Editing a helical minibinder against a cyclic nucleotide-binding domain

The surface that the binder covered lay mostly along a helix near the C-terminus of the target, a cyclic nucleotide-binding domain-containing protein from Rhodoblastus. Hydrophobic side chains ran along this helix between arginines and acidic residues, and a short helix and loop beside it extended the patch. The binder, 76 residues long, met this surface mainly with its first and third helices. All the structures and binding effects described here were computed, and none was measured.

Target sequence: MSLESDVKALARLPIFSAFEPEALKLIAFAAEPVKFGAGDVLFRNGEVSDAGFLILSGSIMLDLGHGTMDNGKIVGPGALIGELALLAPTVHPSTAIARENATTLKLPRSLIRRVLEEFPESARRAREALRQEIEKFGDELDKARRAL

Starting binder: MTEKEIKKLIENFEKNIDKVQVFFYLDGFENAYDFLDKLMKVLKKSKSKKDIKKIIKVIKKIIKKGMKKADELEKN

Predicted structure:
Amino acid sequence: MSLESDVKALARLPIFSAFEPEALKLIAFAAEPVKFGAGDVLFRNGEVSDAGFLILSGSIMLDLGHGTMDNGKIVGPGALIGELALLAPTVHPSTAIARENATTLKLPRSLIRRVLEEFPESARRAREALRQEIEKFGDELDKARRAL
Amino acid sequence: MTEKEIKKLIENFEKNIDKVQVFFYLDGFENAYDFLDKLMKVLKKSKSKKDIKKIIKVIKKIIKKGMKKADELEKN
Repeated sequence: MSLESDVKALARLPIFSAFEPEALKLIAFAAEPVKFGAGDVLFRNGEVSDAGFLILSGSIMLDLGHGTMDNGKIVGPGALIGELALLAPTVHPSTAIARENATTLKLPRSLIRRVLEEFPESARRAREALRQEIEKFGDELDKARRAL
Repeated sequence: MTEKEIKKLIENFEKNIDKVQVFFYLDGFENAYDFLDKLMKVLKKSKSKKDIKKIIKVIKKIIKKGMKKADELEKN
């Protein structure tokens, strides 16, 4: 509904938690609202990503493409689908289907790239946050190697 | 470690490898990106604990080298 409410929703996402407030405002302002009816497909397994979707209302099923509808994961408001797609071309690991009428903010990678170019400090902070996650993964790799 | 536990471990690695690949993509280390993708494919096919250990060690080395180079670029 409001720009302020969208900014707050974005700020709660880990990928954006380090962004400057002005960067988040630009994202919220320029993001495309997209509505999906029950049964609509947001994207399919194996497609190359170009955007992520922040769910504002409704629910989306993520079907991993290996089984029946029972194998799907359901995500709702506040969830970001395709988080890594915002930063780099990735392949969707699942098919995303609206279970009910849903509203989203579509966040194209091109928008995020422009915002990071405009706000280099936000880019630096986001890169540092991702770096810290990767360092934690390095520790997990050490633990796994020793457990084997 | 059981086969079931090893499969779960490898699934967790796939999630984190995507983050590493994004990080390397942003810093322009595309050859490391391609290399990690190939290593993950080999890891998923591996049944030997010995081979899995070796692949994990190589993955760790690539990540460490990339992170070290990224730190050098950040200082400048």

Each trial edited the baseline, meaning the best design so far, and was compared with it. All edits were in the binder, and residues numbered above 76 belong to the target.

Trial 1 made K19Y and F23E in the first helix, and the modelled interaction got much weaker. K19 had formed a salt bridge with E133 and rested against L130, while F23 had lain across R127, L130, R131 and I134. The variant could not be placed reliably on the target. Tyrosine cannot keep a salt bridge, and glutamate is a poor cover for hydrophobic surface, so either edit could have been responsible.

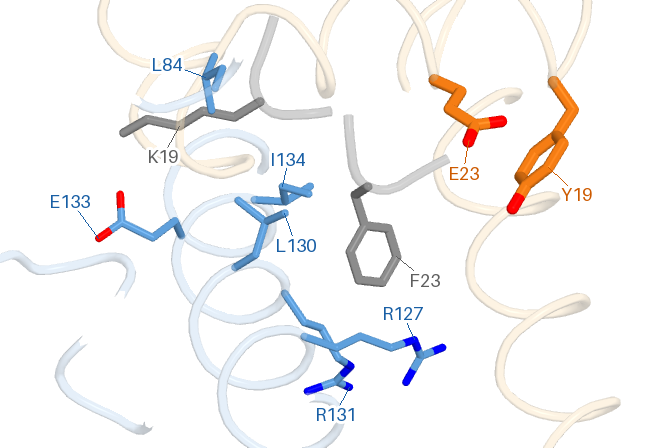
K19Y and F23E laid onto the earlier pose near target L130, E133 and I134, with old side chains gray, new ones orange and target residues blue. These views use one predicted model apiece and draw its polar contacts as dashes; the text counts only contacts that most of the models share.

With D27E and M67E, trial 2 was predicted to bind far more weakly. D27 had paired with R127, and M67, in the third helix, had packed against R131 and I134. No dependable model of the new complex emerged. D27E kept its charge, whereas M67E put an acid where a nonpolar side chain had met isoleucine, making it the likelier cause.

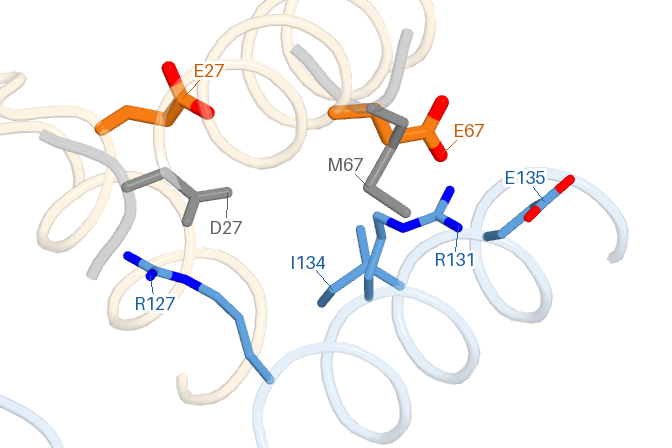
M67E and D27E with target R127, R131, I134 and E135.

Trial 3 tried I17L and V22I, and the modelled interaction weakened. In the first helix, I17 had touched F137, and V22 had sat against L84 and L87. Both edits preserved hydrophobic character, yet the variant's position on the target was uncertain. Shape may have mattered, but the contacts offered no explanation.

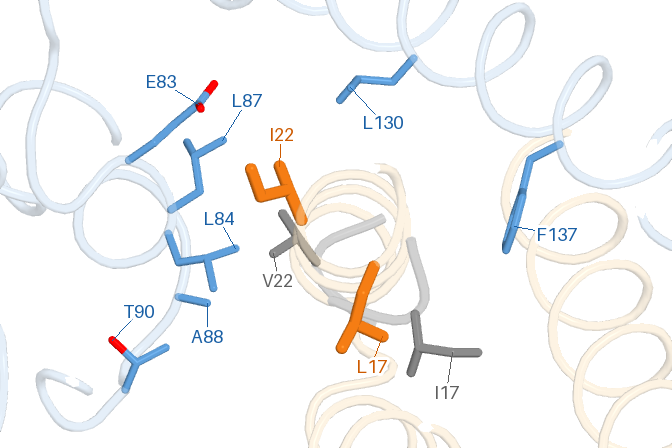
V22I and I17L with target L84, L87 and F137.

Trial 4 combined E11K with D27Y and was predicted to bind much more tightly. E11 had had no lasting contact, and K11 only grazed the target's T68. Y27 replaced the salt bridge to R127 with a hydrogen bond and packing against the same arginine. Tyrosine can offer arginine both a polar group and a flat ring, which plausibly helped, though the edits were not tested apart. Nearby, F23 lost R127 and M67 gained E135. This design became the baseline.

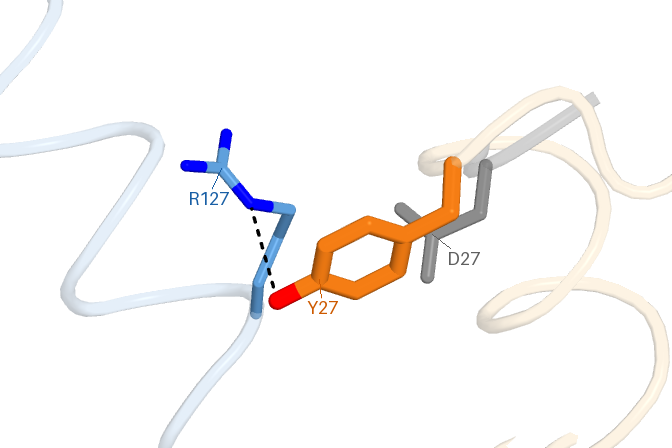
D27Y beside target R127.

M1K, L9G and E74F made the modelled interaction much weaker in trial 5. The N-terminal M1 had packed against the target's C-terminal end, L9 against A144, and E74, late in the third helix, had formed a salt bridge with R127. The variant found no convincing placement. Lost packing, a lost charge pair and a glycine loosening the first helix were all possible causes.

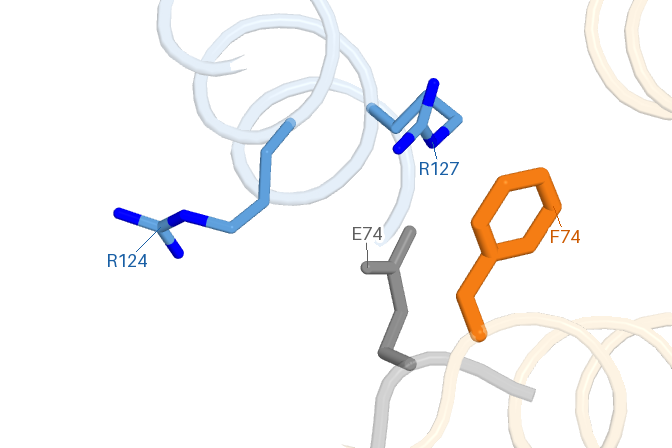
E74F with target R124 and R127.

Trial 6 introduced V20S and L26A in the first helix, and predicted binding was far weaker. V20 had nestled against I134 and F137, which serine hardly reached. L26 had contacted L87 and R127, whereas alanine kept no regular partner. Both edits withdrew nonpolar surface from the interface, probably leaving it poorly filled.

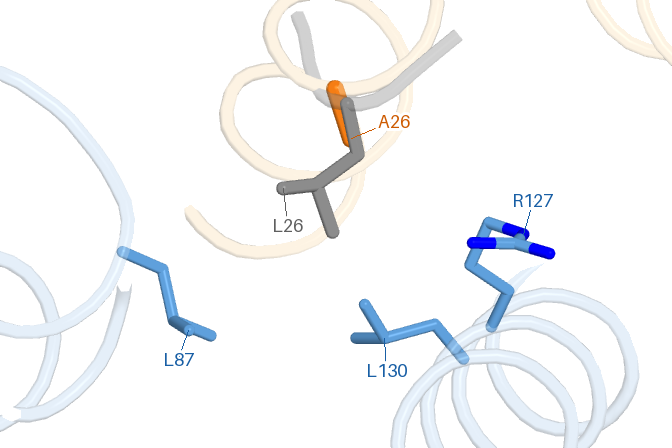
L26A with target L87, R127 and L130.

In trial 7, V22T, I52E and I59S gave a much weaker modelled interaction. V22 had packed against L84, L87 and A88. In the third helix, I52 had met L148 and I59 had brushed L141. The new arrangement was too uncertain to read, but all three edits put polar groups opposite hydrophobic residues, where burying them would be expected to cost energy.

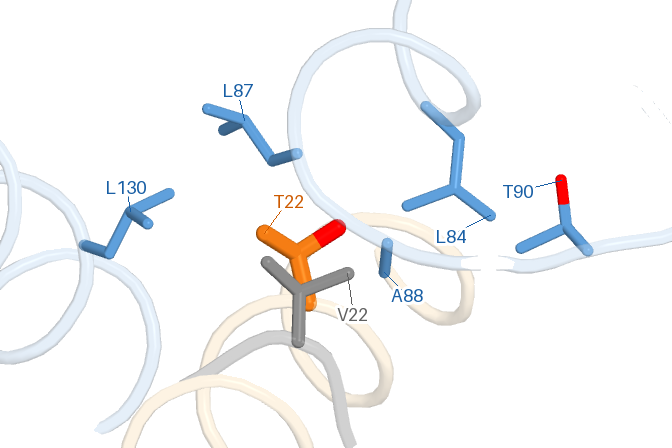
V22T with target L84, L87 and A88.

Trial 8 made K11Q and I52F, leaving predicted binding about the same. Q11 gave up the faint touch on the target's T68, and F52 packed against L148 as isoleucine had. The binder's I6 lost L148, and its L26 lost L87. Position 52 seemed to have room for a larger hydrophobic side chain, but the baseline was retained.

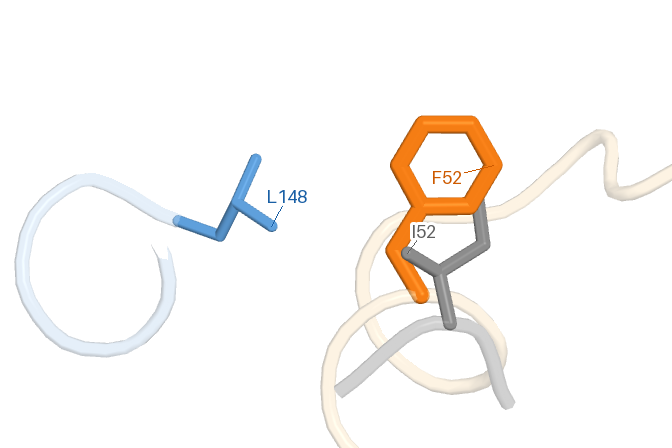
I52F beside target L148.

Y25F, Y33D and E74L came together in trial 9, and the modelled interaction got far weaker. Y25 had rested on A88 and P89 in the target's loop, Y33 in the second helix had just reached P89, and E74 had paired with R127. The variant lacked a trustworthy pose. As in trial 5, the acid at 74 was gone, though the tyrosine edits could also have done the harm.

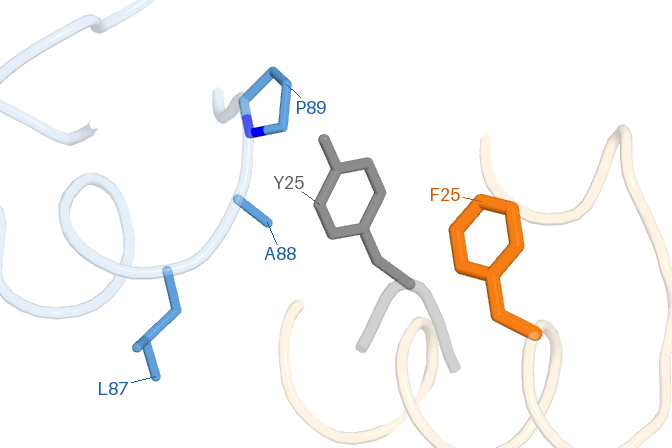
Y25F laid onto the earlier pose, with target L87, A88 and P89.

Trial 10, with K11S and E74D, was predicted to bind about as tightly as the baseline, which stayed in place. S11 had no stable contact, and the shorter D74 formed a salt bridge with R131 instead of R127, while M67 lost E135. Either arginine could apparently serve an acid here. The tolerance of glutamine and serine at 11 also suggested that the lysine itself had added little in trial 4.

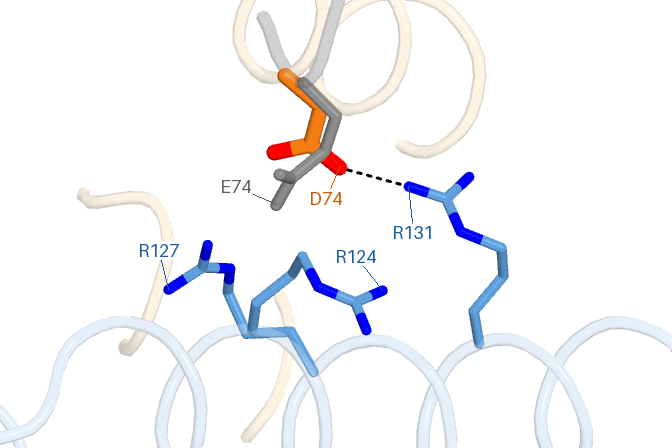
E74D with target R124, R127 and R131.

After F13Y and F23H in trial 11, the modelled interaction was weaker. Y13, in the first helix, kept phenylalanine's contacts with F137 and L141 but lost A144. H23 still touched L130, R131 and I134, though with a smaller, more polar ring that may have covered them less well. Elsewhere, I52 lost L148, and the binder's K60 came close to the like-charged R145.

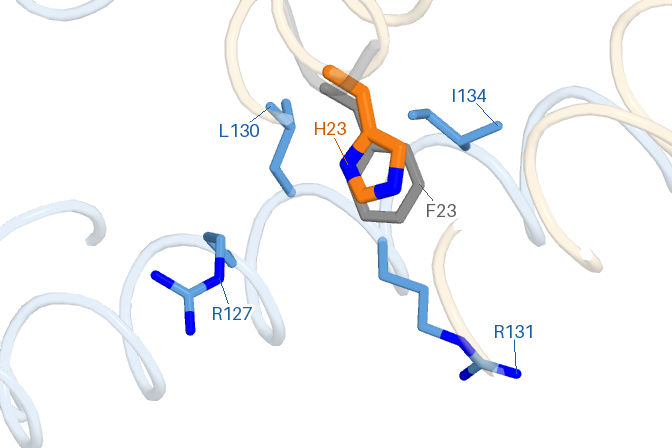
F23H with target R127, L130, R131 and I134.

Trial 12 paired K19R with M67F and was predicted to bind more tightly. K19 had packed against L84 and E133 and formed a salt bridge with the latter, while R19 lay against L130 instead. F67 kept methionine's partners, R131, I134 and E135, and a broad, rigid ring may have covered them better. The third helix also gained contacts, including K60 with L141 and I63 with I134. The credit could not be divided, and both edits entered the baseline.

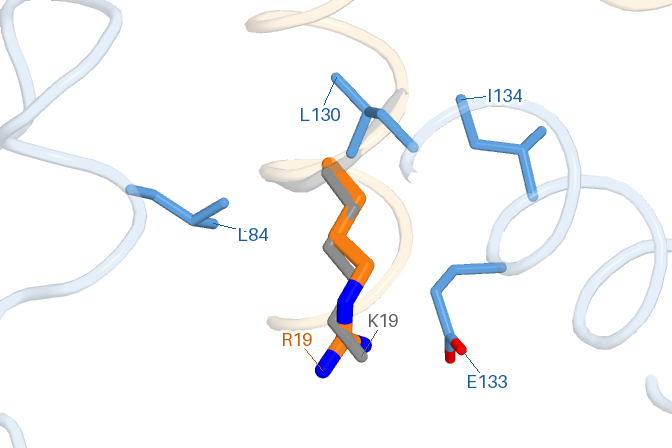
K19R with target L84, L130, E133 and I134.

N16G, F23Y and L26Q, all in the first helix, strengthened the modelled interaction in trial 13. N16 had packed against F137, which glycine scarcely touched. Y23 kept a large ring on R131 and I134 but let go of L130. Q26 still lay against R127 and replaced leucine's packing on L87 with a hydrogen bond to its backbone. Unlike alanine, glutamine had the length to reach both, which may explain why a polar residue fitted here. All three edits were carried forward.

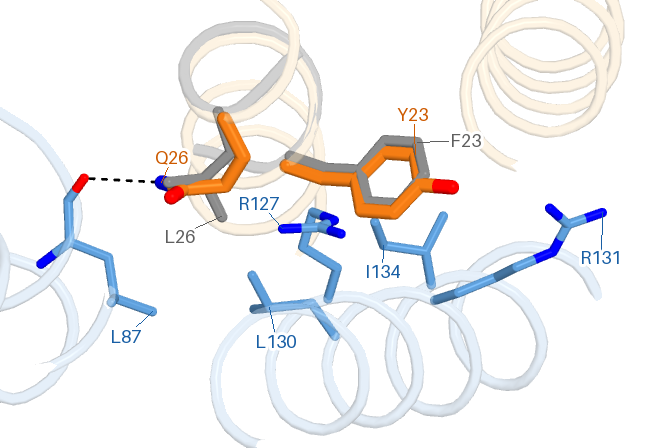
F23Y and L26Q with target L87, R127, L130, R131 and I134.

Trial 14 made G16K and V20A, and the design was predicted to bind much more weakly. Where glycine had barely met F137, K16 packed against it and formed a salt bridge with E140. A20 kept valine's contact with I134 but lost F137. Together with trial 6, this suggested that position 20 needed valine's bulk, although the lysine might also have been unfavorable despite its new contacts.

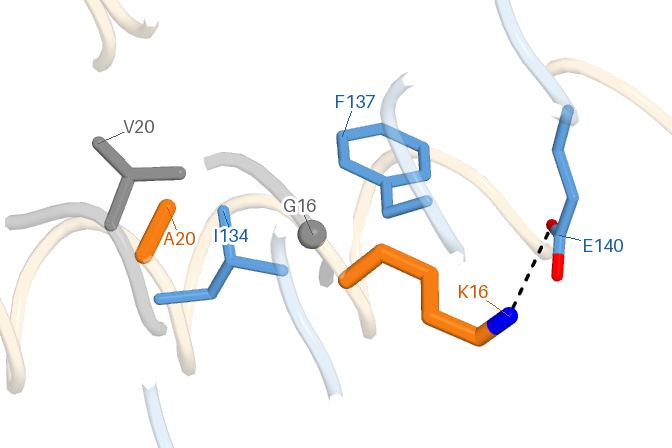
V20A and G16K with target I134, F137 and E140.

For G16R, D71Y and E74R in trial 15, the modelled interaction was far weaker. R16 reached well beyond glycine, packing against F137, pairing with E140 and hydrogen bonding to the backbone of E133. In the third helix, however, Y71 lost aspartate's salt bridge with R131, and R74 traded the bridge with R127 for a positive charge near R131. Lost attraction and added repulsion probably outweighed any benefit at 16.

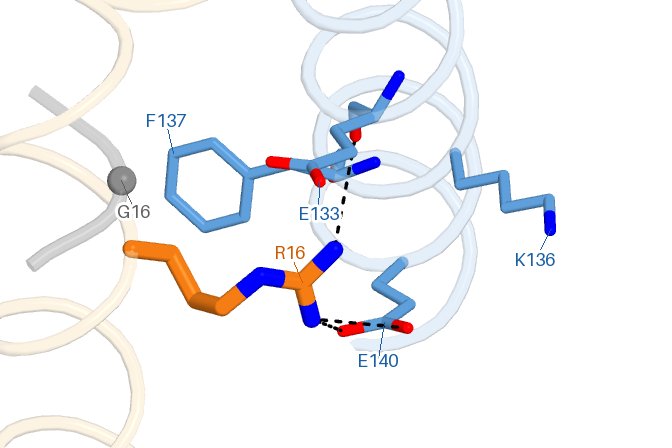
G16R with target E133, K136, F137 and E140.

Trial 16 applied R19K and V20A, and predicted binding became much weaker. In this baseline, R19 had formed salt bridges with E83 and E133 and packed against L84, while V20 had met I134 and F137. The binder shifted on the target, and neither new residue held a consistent contact. Lysine had served at 19 in earlier baselines, so suspicion fell more on the shortened side chain at 20.

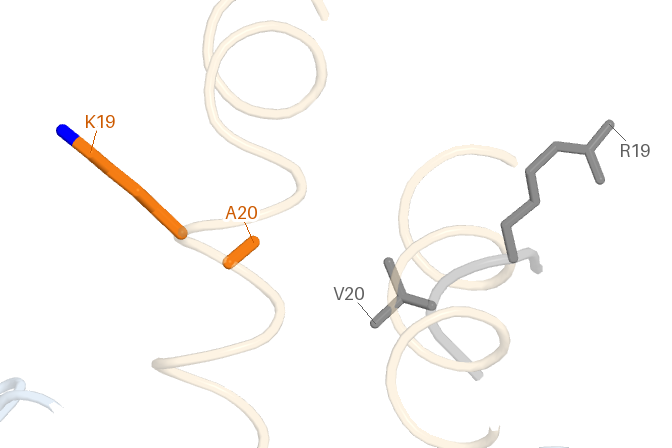
R19K and V20A, with the old binder laid onto the new pose.

The best design overall came from trial 13 and carried E11K, N16G, K19R, F23Y, L26Q, D27Y and M67F. It was predicted to bind much more tightly than the starting binder, with a confidently modelled interface.

Best design: MTEKEIKKLIKNFEKGIDRVQVYFYQYGFENAYDFLDKLMKVLKKSKSKKDIKKIIKVIKKIIKKGFKKADELEKN

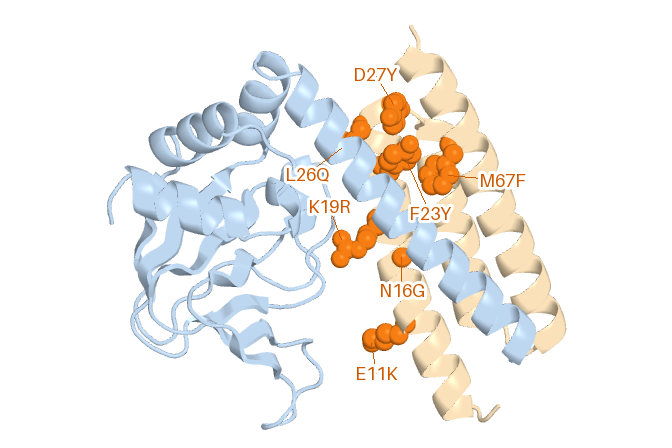
The whole final complex, with the target pale blue, the binder pale orange and side chains that differ from the start as orange spheres.

The predictions favored a continuous hydrophobic face along the target's long helix. Binder V20, F13, I17 and I63 gathered around I134, F137 and L141, with large aromatic rings at 23 and 67 covering R131 and I134. L9, I56 and a hydrophobic residue at 52 continued that face toward L148, while V22 and Y25 covered the neighboring patch from L84 to P89. Around this core, the favored designs had tyrosine at 27 against R127, glutamine at 26 reaching the backbone of L87, acids at 71 and 74 facing the target's arginines, and basic residues at 19 and 60 facing its acids. Position 11 was permissive.

Since edits always came in groups, these preferences remained inferences. The predictions argued against shrinking V20 or replacing V22, putting acids at 23, 52 or 67, and removing or reversing the charge at 74. They also gave no support to long basic residues at 16, whose extra salt bridge did not make up for the other changes in those designs.